# Fitting a helical minibinder to a Streptomyces phosphatase family protein

The site on this target, a low molecular weight phosphatase family protein from Streptomyces, poses a problem of mixed chemistry. Its largely helical surface interleaves nonpolar side chains with histidines and acidic groups, so a binder must cover the greasy patches while leaving the polar groups suitable partners. All structures here, and every gain, loss or lack of change, are computed rather than measured.

Target sequence: MHVLFVCTGNICRSPFAERLMRHWLAPLGGTLTLSSAGTHAVQGAAMSAGSARLLRELGADEAEFTSRQLTPQLLASVDLVLAMALEHRRKVVDMSPSHLRRAFTLRELAHLAGQLPADAWPSSAADRWYNIAQLAAAARSLGDPLSPAAYDVIDPYGQGEEAYVHMAHQVVPAVETLVDVTLRRMH

Starting binder, 69 residues: MIDRRRLLFIQLRFMDIISSPEYLEEALDVFEELYEKYREEFEGTDEEKEFRRQLREQRRRLRRLKRRQ

The two are predicted to dock like this:
Amino acid sequence: MHVLFVCTGNICRSPFAERLMRHWLAPLGGTLTLSSAGTHAVQGAAMSAGSARLLRELGADEAEFTSRQLTPQLLASVDLVLAMALEHRRKVVDMSPSHLRRAFTLRELAHLAGQLPADAWPSSAADRWYNIAQLAAAARSLGDPLSPAAYDVIDPYGQGEEAYVHMAHQVVPAVETLVDVTLRRMH
Amino acid sequence: MIDRRRLLFIQLRFMDIISSPEYLEEALDVFEELYEKYREEFEGTDEEKEFRRQLREQRRRLRRLKRRQ
């Protein structure tokens, strides 16, 4: 299963979220393929120093990252899109309408997944990931009191360390929730 | 596996550098939600006492920052 994280430049938000999830999903081994791309990428750039520093503090690997542009060809191999903000999700769906039901903002998906009772989930971590989009869509029909802006991740680019820390406060709990609901034992 | 104790303490440390009342309020709301999710794990521990103390201090700081607006 291929999960793609999307932001604008692919140097701050989506690399941070992808590498953090990769770190905490290491117990799954090769079950998931994780990657990231940008809607208007700084092609071939390194991850921002701020995001790299935050990953190191969390014990995650930030090395050997290169930014890349989102393309329809890339999306053809993607099963699930985790957009950092609504604008990124909209661009993904505009580029590839077949992803309409397989594209979420990261924080909305984490919220919806966190609302599901344990018995709503399949028993294996792999099956939970394969079904997460369908399960989240069902959870959304129960109502969502939050505005769309509540799910956006701040763009920290050019705004200093406080903005990067704010980005981490938004991303870290969302990734934690998705990892927890997919790896937790049902015994 | 996620080390939830380390995660929560890192989140609290990150709050110390936030000066925007909007950002601090969001960070506090997110942290409290995460802490309540794992409350049973910390109940009766020294970590629980420290988390509650830090939350109270950051809520007090948030009120001070809001009064300056």

The binder meets the site with two helices and the loop between them. Mutations always refer to the binder, and each trial is compared with the best design so far, initially the starting sequence.

## Helix 1 and the connecting loop

In trial 1, p.Arg13Lys + p.Ile18Gln is expected to be a much weaker binder. Originally, Arg13 in helix 1 forms a salt bridge with the target's Glu57, and Ile18 in the loop rests against the target's Glu162 and Val165. The variant cannot be placed reliably on the target. Lysine keeps the charge but has less reach, and glutamine makes a nonpolar contact polar; either could be responsible.

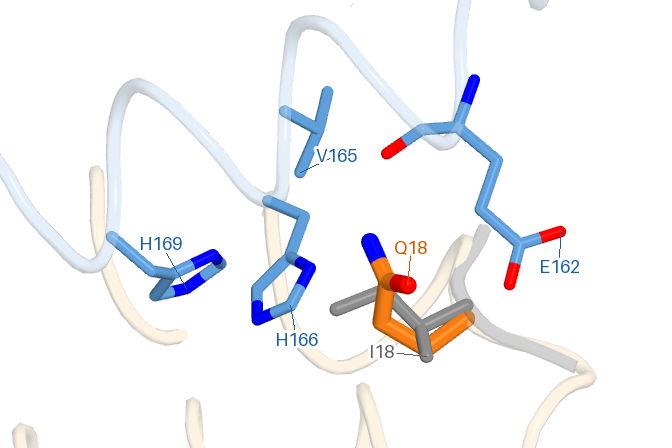
Position 18 in p.Ile18Gln, with the variant overlaid on the earlier design's pose, showing the old side chain in gray, the new in orange and target Glu162, Val165, His166 and His169 in blue. Each close-up shows one of several predicted models, with close polar atoms joined by dashes; only those that persist from model to model count as bonds in the text.

## The surface around target Glu176

Trial 2, p.Leu7Phe + p.Leu34Phe, gives a poorer predicted binder. Leu7 in helix 1 lies against the target's Trp24, Val172 and Glu176, while Leu34 in helix 2 meets Glu176. With both enlarged to aromatic rings, the binding arrangement becomes uncertain. Crowding is plausible, but this trial alone cannot locate it.

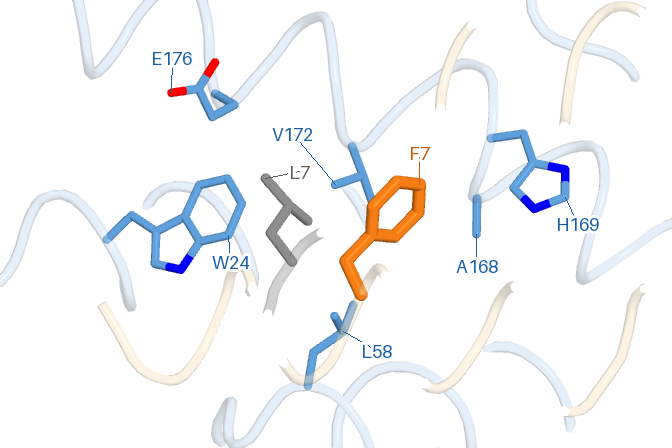
The p.Leu7Phe mutation among target Trp24, Leu58, Val172 and Glu176.

With p.Leu34Phe alone, in trial 3, predicted binding is stronger. The ring keeps the contact with the target's Glu176 and extends to Pro173, whose nonpolar ring suits an aromatic partner. Binder Arg4 also gains a salt bridge with Glu176, although binder Gln11 loses a hydrogen bond to the target's His169. This result points to Phe7 as the liability in trial 2, perhaps because its enclosed position lacks room. The Phe34 variant becomes the best design so far.

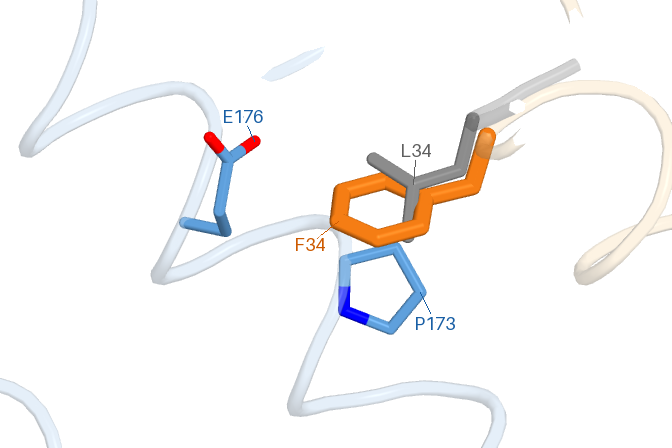
The p.Leu34Phe mutation beside target Pro173 and Glu176.

## Around target His169

The predicted effect of p.Met15Glu, in trial 4, is strongly negative. Met15 in helix 1 leans on the target's His169, which glutamate only grazes. Helix 2 also loosens: Tyr23, Glu26 and Phe34 lose contacts with the target's Glu162, Gln170 and Pro173, respectively. A flexible, nonpolar side chain apparently covers this histidine better than a carboxylate, which prefers water.

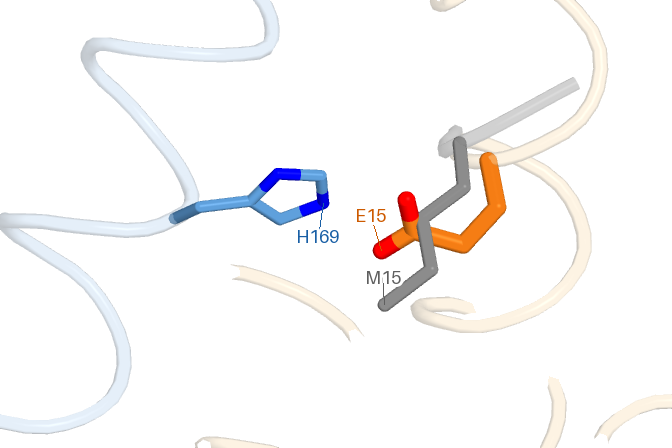
The p.Met15Glu mutation next to target His169.

Trial 5, p.Gln11Glu, also yields a much poorer predicted binder. Gln11 in helix 1 makes a backbone hydrogen bond with the target's His169. Glutamate still hydrogen-bonds to that histidine and sits against it and Val172, while binder Phe34 loses Pro173. These contacts hardly explain so large a drop; the cost of partly burying a charge may contribute.

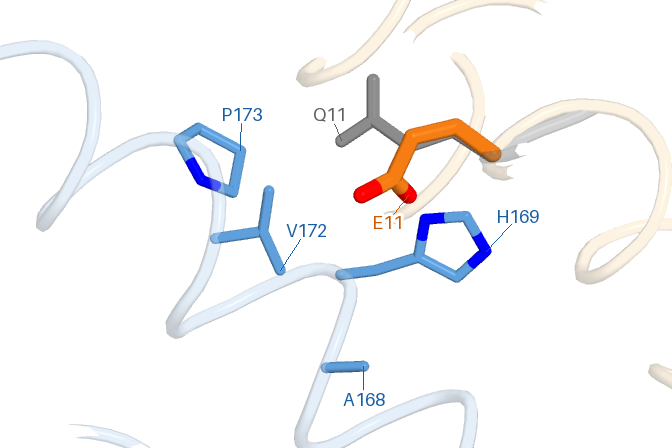
The p.Gln11Glu mutation with target Ala168, His169, Val172 and Pro173.

In trial 6, p.Val30Ile is expected to be a far stronger binder. Val30 in helix 2 touches only Pro173 on the target, whereas isoleucine also reaches His169 and Gln170. Binder Tyr23 gains contact with the target's Ile154 and a backbone hydrogen bond with His166, though binder Gln11 gives up its backbone bond with His169. One extra carbon seems to fill spare room while preserving valine's branched, nonpolar character. Ile30 is carried forward with Phe34.

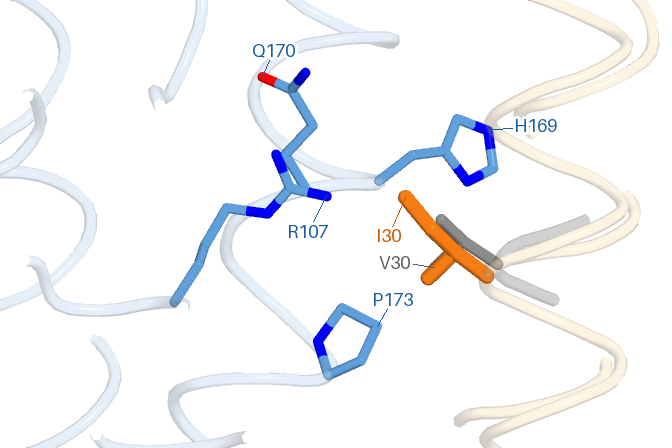
The p.Val30Ile mutation near target His169, Gln170 and Pro173.

## Helix 2 at target His166

Predicted binding is much weaker with p.Tyr23His, in trial 7. Tyr23 spans the target's Ile154, Glu162 and His166 and has the backbone bond with His166; histidine retains only packing against His166. Binder Gln11 recovers its backbone bond with the target's His169, but binder Phe14 loses contact there. The smaller, more polar ring probably cannot cover the same patch.

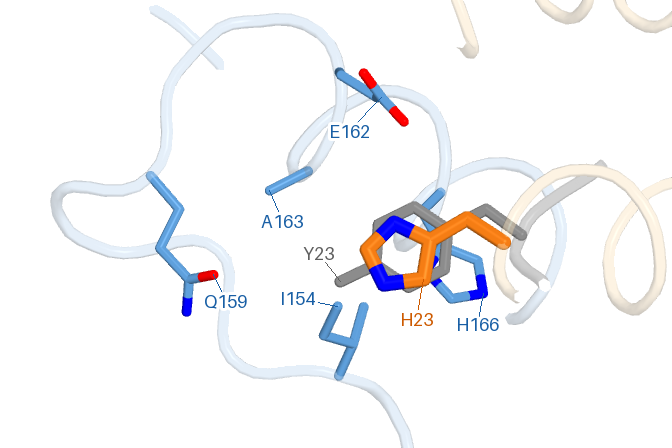
The p.Tyr23His mutation with target Ile154, Glu162, Ala163 and His166.

For p.Ala27Leu, in trial 8, the predicted effect is again strongly negative. Ala27 meets the target's His169, and leucine adds His166. Although binder Gln11 regains its backbone bond, those from binder Ser20 to Glu162 and Tyr23 to His166 disappear, as does Phe14's contact with the target's Ala168. The larger side chain may wedge the surfaces apart, gaining one contact at its neighbors' expense.

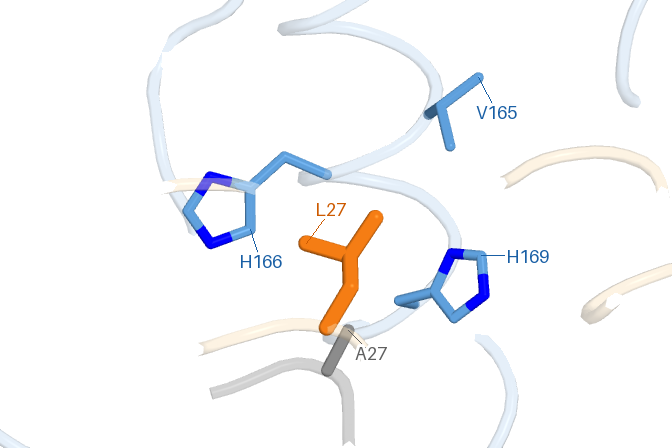
The p.Ala27Leu mutation facing target Val165, His166 and His169.

## The patch at target Leu54 and Val165

Trial 9, p.Phe14Leu + p.Ser20Asn, produces a better predicted binder. Phe14 in helix 1 touches the target's Leu54, Glu57, Val165, Ala168 and His169, while leucine keeps just the nonpolar Leu54 and Val165. In the loop, Asn20 preserves Ser20's backbone hydrogen bond with the target's Glu162. Binder Ile17 takes over contact with Glu162 from Ile18, and Gln11 regains its backbone bond with His169. A smaller residue may let helix 1 settle more comfortably, but neither mutation can be credited separately. Both join the best design so far.

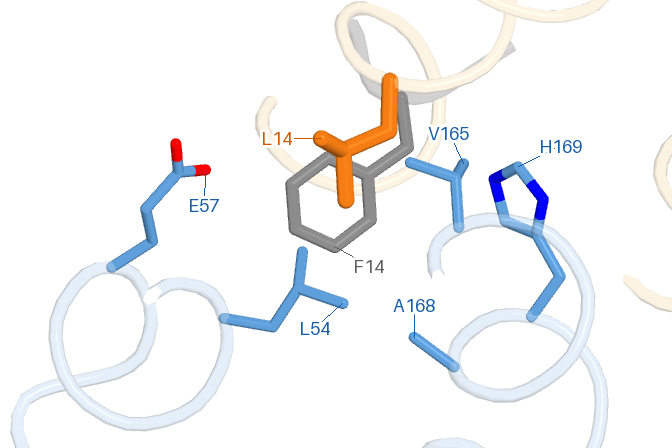
The p.Phe14Leu mutation with target Leu54, Glu57, Val165, Ala168 and His169.

In trial 10, p.Leu14Glu is expected to be a weaker binder. Glutamate keeps the target's Val165 and forms a salt bridge with Arg53, but loses Leu54 and approaches the like-charged Glu57. Repulsion and lost nonpolar packing probably outweigh the new ion pair.

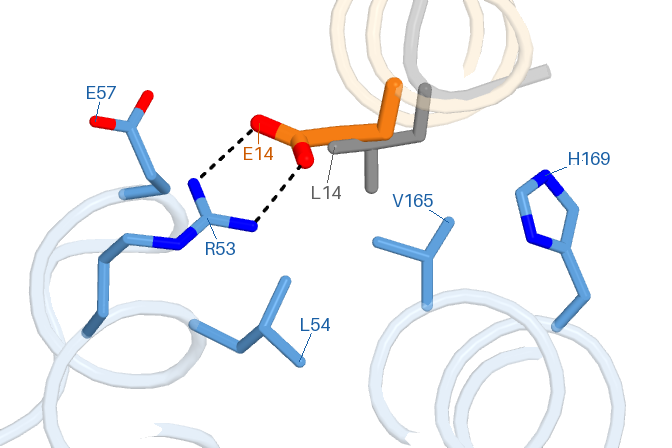
The p.Leu14Glu mutation near target Arg53, Leu54, Glu57 and Val165.

## Contacts along helix 2

Predicted binding is essentially unchanged by p.Tyr38Leu, in trial 11. Tyr38 lies against the target's Glu176 and hydrogen-bonds to it and Asp180, whereas leucine has no persistent contact. These bonds may add little because water can replace them at the interface's edge. Tyr38 is retained.

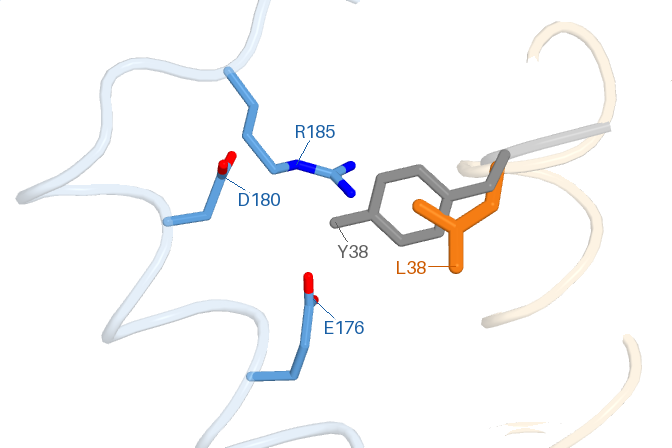
The p.Tyr38Leu mutation with target Glu176, Asp180 and Arg185.

Trial 12, p.Tyr23Gln, gives a far poorer predicted binder. Tyr23 now covers the target's Ile154, Glu162, Ala163 and His166. Glutamine touches only His166 and loses the backbone bond. As with histidine, a smaller polar side chain seems unable to replace tyrosine's broad face.

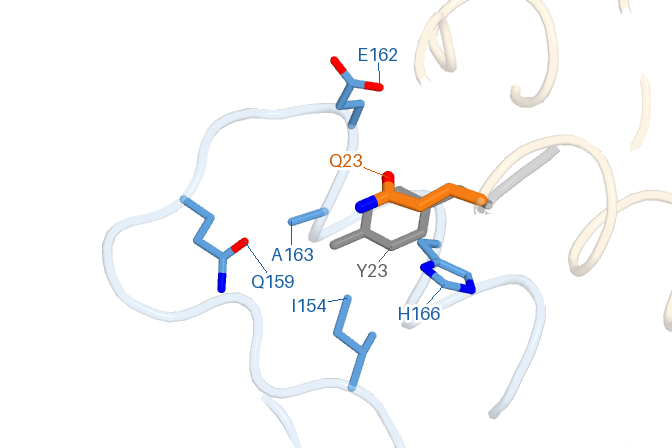
The p.Tyr23Gln mutation with target Ile154, Glu162, Ala163 and His166.

The predicted effect of p.Glu33Met, in trial 13, is about neutral. Glu33 only brushes the target's His111, and methionine finds no lasting partner. With so little to touch, side-chain chemistry appears to matter little here, and Glu33 stays.

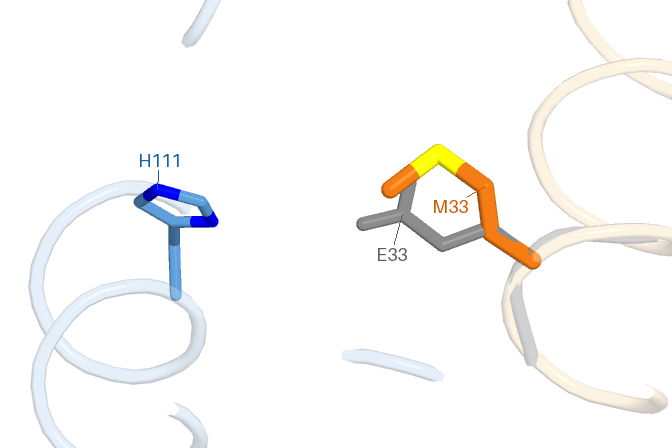
The p.Glu33Met mutation near target His111.

## Positions on both helices

In trial 14, p.Ile10Phe + p.Glu26Lys makes predicted binding much weaker. Ile10 in helix 1 rests on the target's Leu58. Glu26 in helix 2 forms a salt bridge with the target's Arg107 and hydrogen bonds with His166 and Gln170. No dependable pose emerges for the variant. Lysine would bring positive charge toward Arg107, and phenylalanine might crowd Leu58, but the two effects cannot be separated.

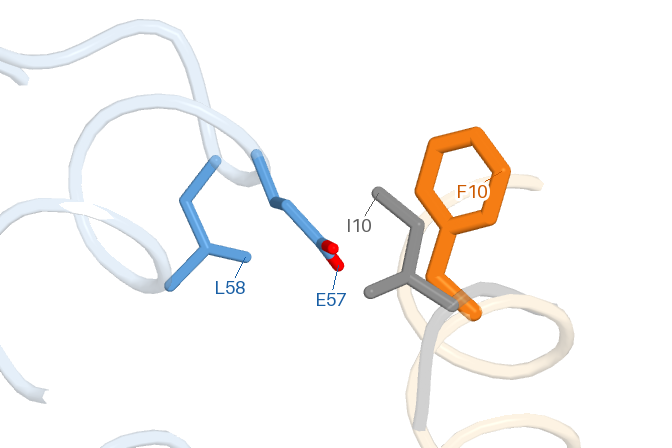
Position 10 in p.Ile10Phe beside target Glu57 and Leu58, with the variant overlaid on the earlier design's pose.

Trial 15, p.Ile17Thr + p.Tyr23Leu, is a poorer predicted binder. Ile17 in helix 1 lies against the target's Glu161, Glu162 and Val165, which threonine scarcely reaches. Leu23 keeps Glu162 and His166 but loses Ile154, Ala163 and the backbone bond. Binder Glu26 also loses its salt bridge with Arg107, and Tyr38 its hydrogen bond to Asp180. Both mutations reduce coverage, so either may contribute.

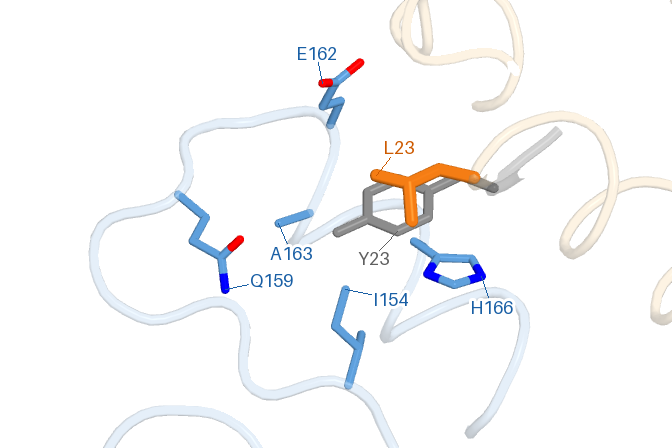
The p.Tyr23Leu mutation with target Ile154, Glu162, Ala163 and His166.

## The complete interface

The best design overall comes from trial 9 and carries p.Phe14Leu + p.Ser20Asn + p.Val30Ile + p.Leu34Phe. It is expected to be a far stronger binder than the starting design, and its interface is modelled with confidence.

Final sequence: MIDRRRLLFIQLRLMDIISNPEYLEEALDIFEEFYEKYREEFEGTDEEKEFRRQLREQRRRLRRLKRRQ

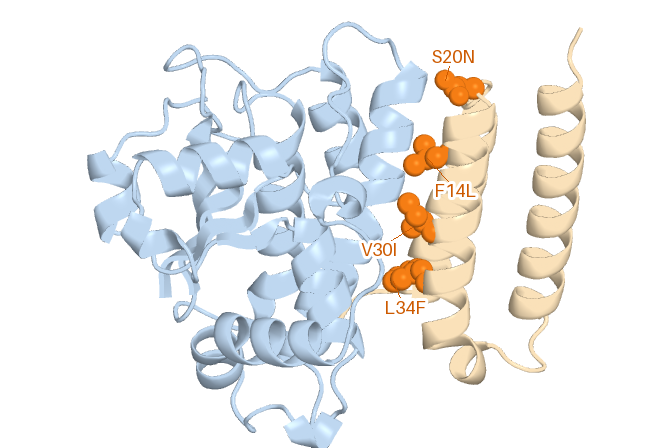
The whole final complex, with the target in pale blue, the binder in pale orange and side chains that differ from the start as orange spheres.

The predictions favor closely sized nonpolar side chains along the target's helix from Glu162 to Glu176. On binder helix 2, that means a large aromatic Tyr23 reaching the target's Ile154 and His166, a small Ala27 over His169, and Ile30 and Phe34 against Pro173. On helix 1, they favor leucine at position 7, nonpolar residues at 14 and 15, and neutral glutamine at 11. Leu14 and Asn20 are supported as a gain only together.

The favored design also pairs binder Arg4, Arg13 and Lys37 with target acids and Glu26 with Arg107, and holds the target's Glu162 through loop hydrogen bonds, although none of these links is tested in isolation. Positions 33 and 38 appear tolerant. The predictions argue against glutamate at 11, 14 or 15, smaller residues at 23, and extra bulk at 27 and probably at 7.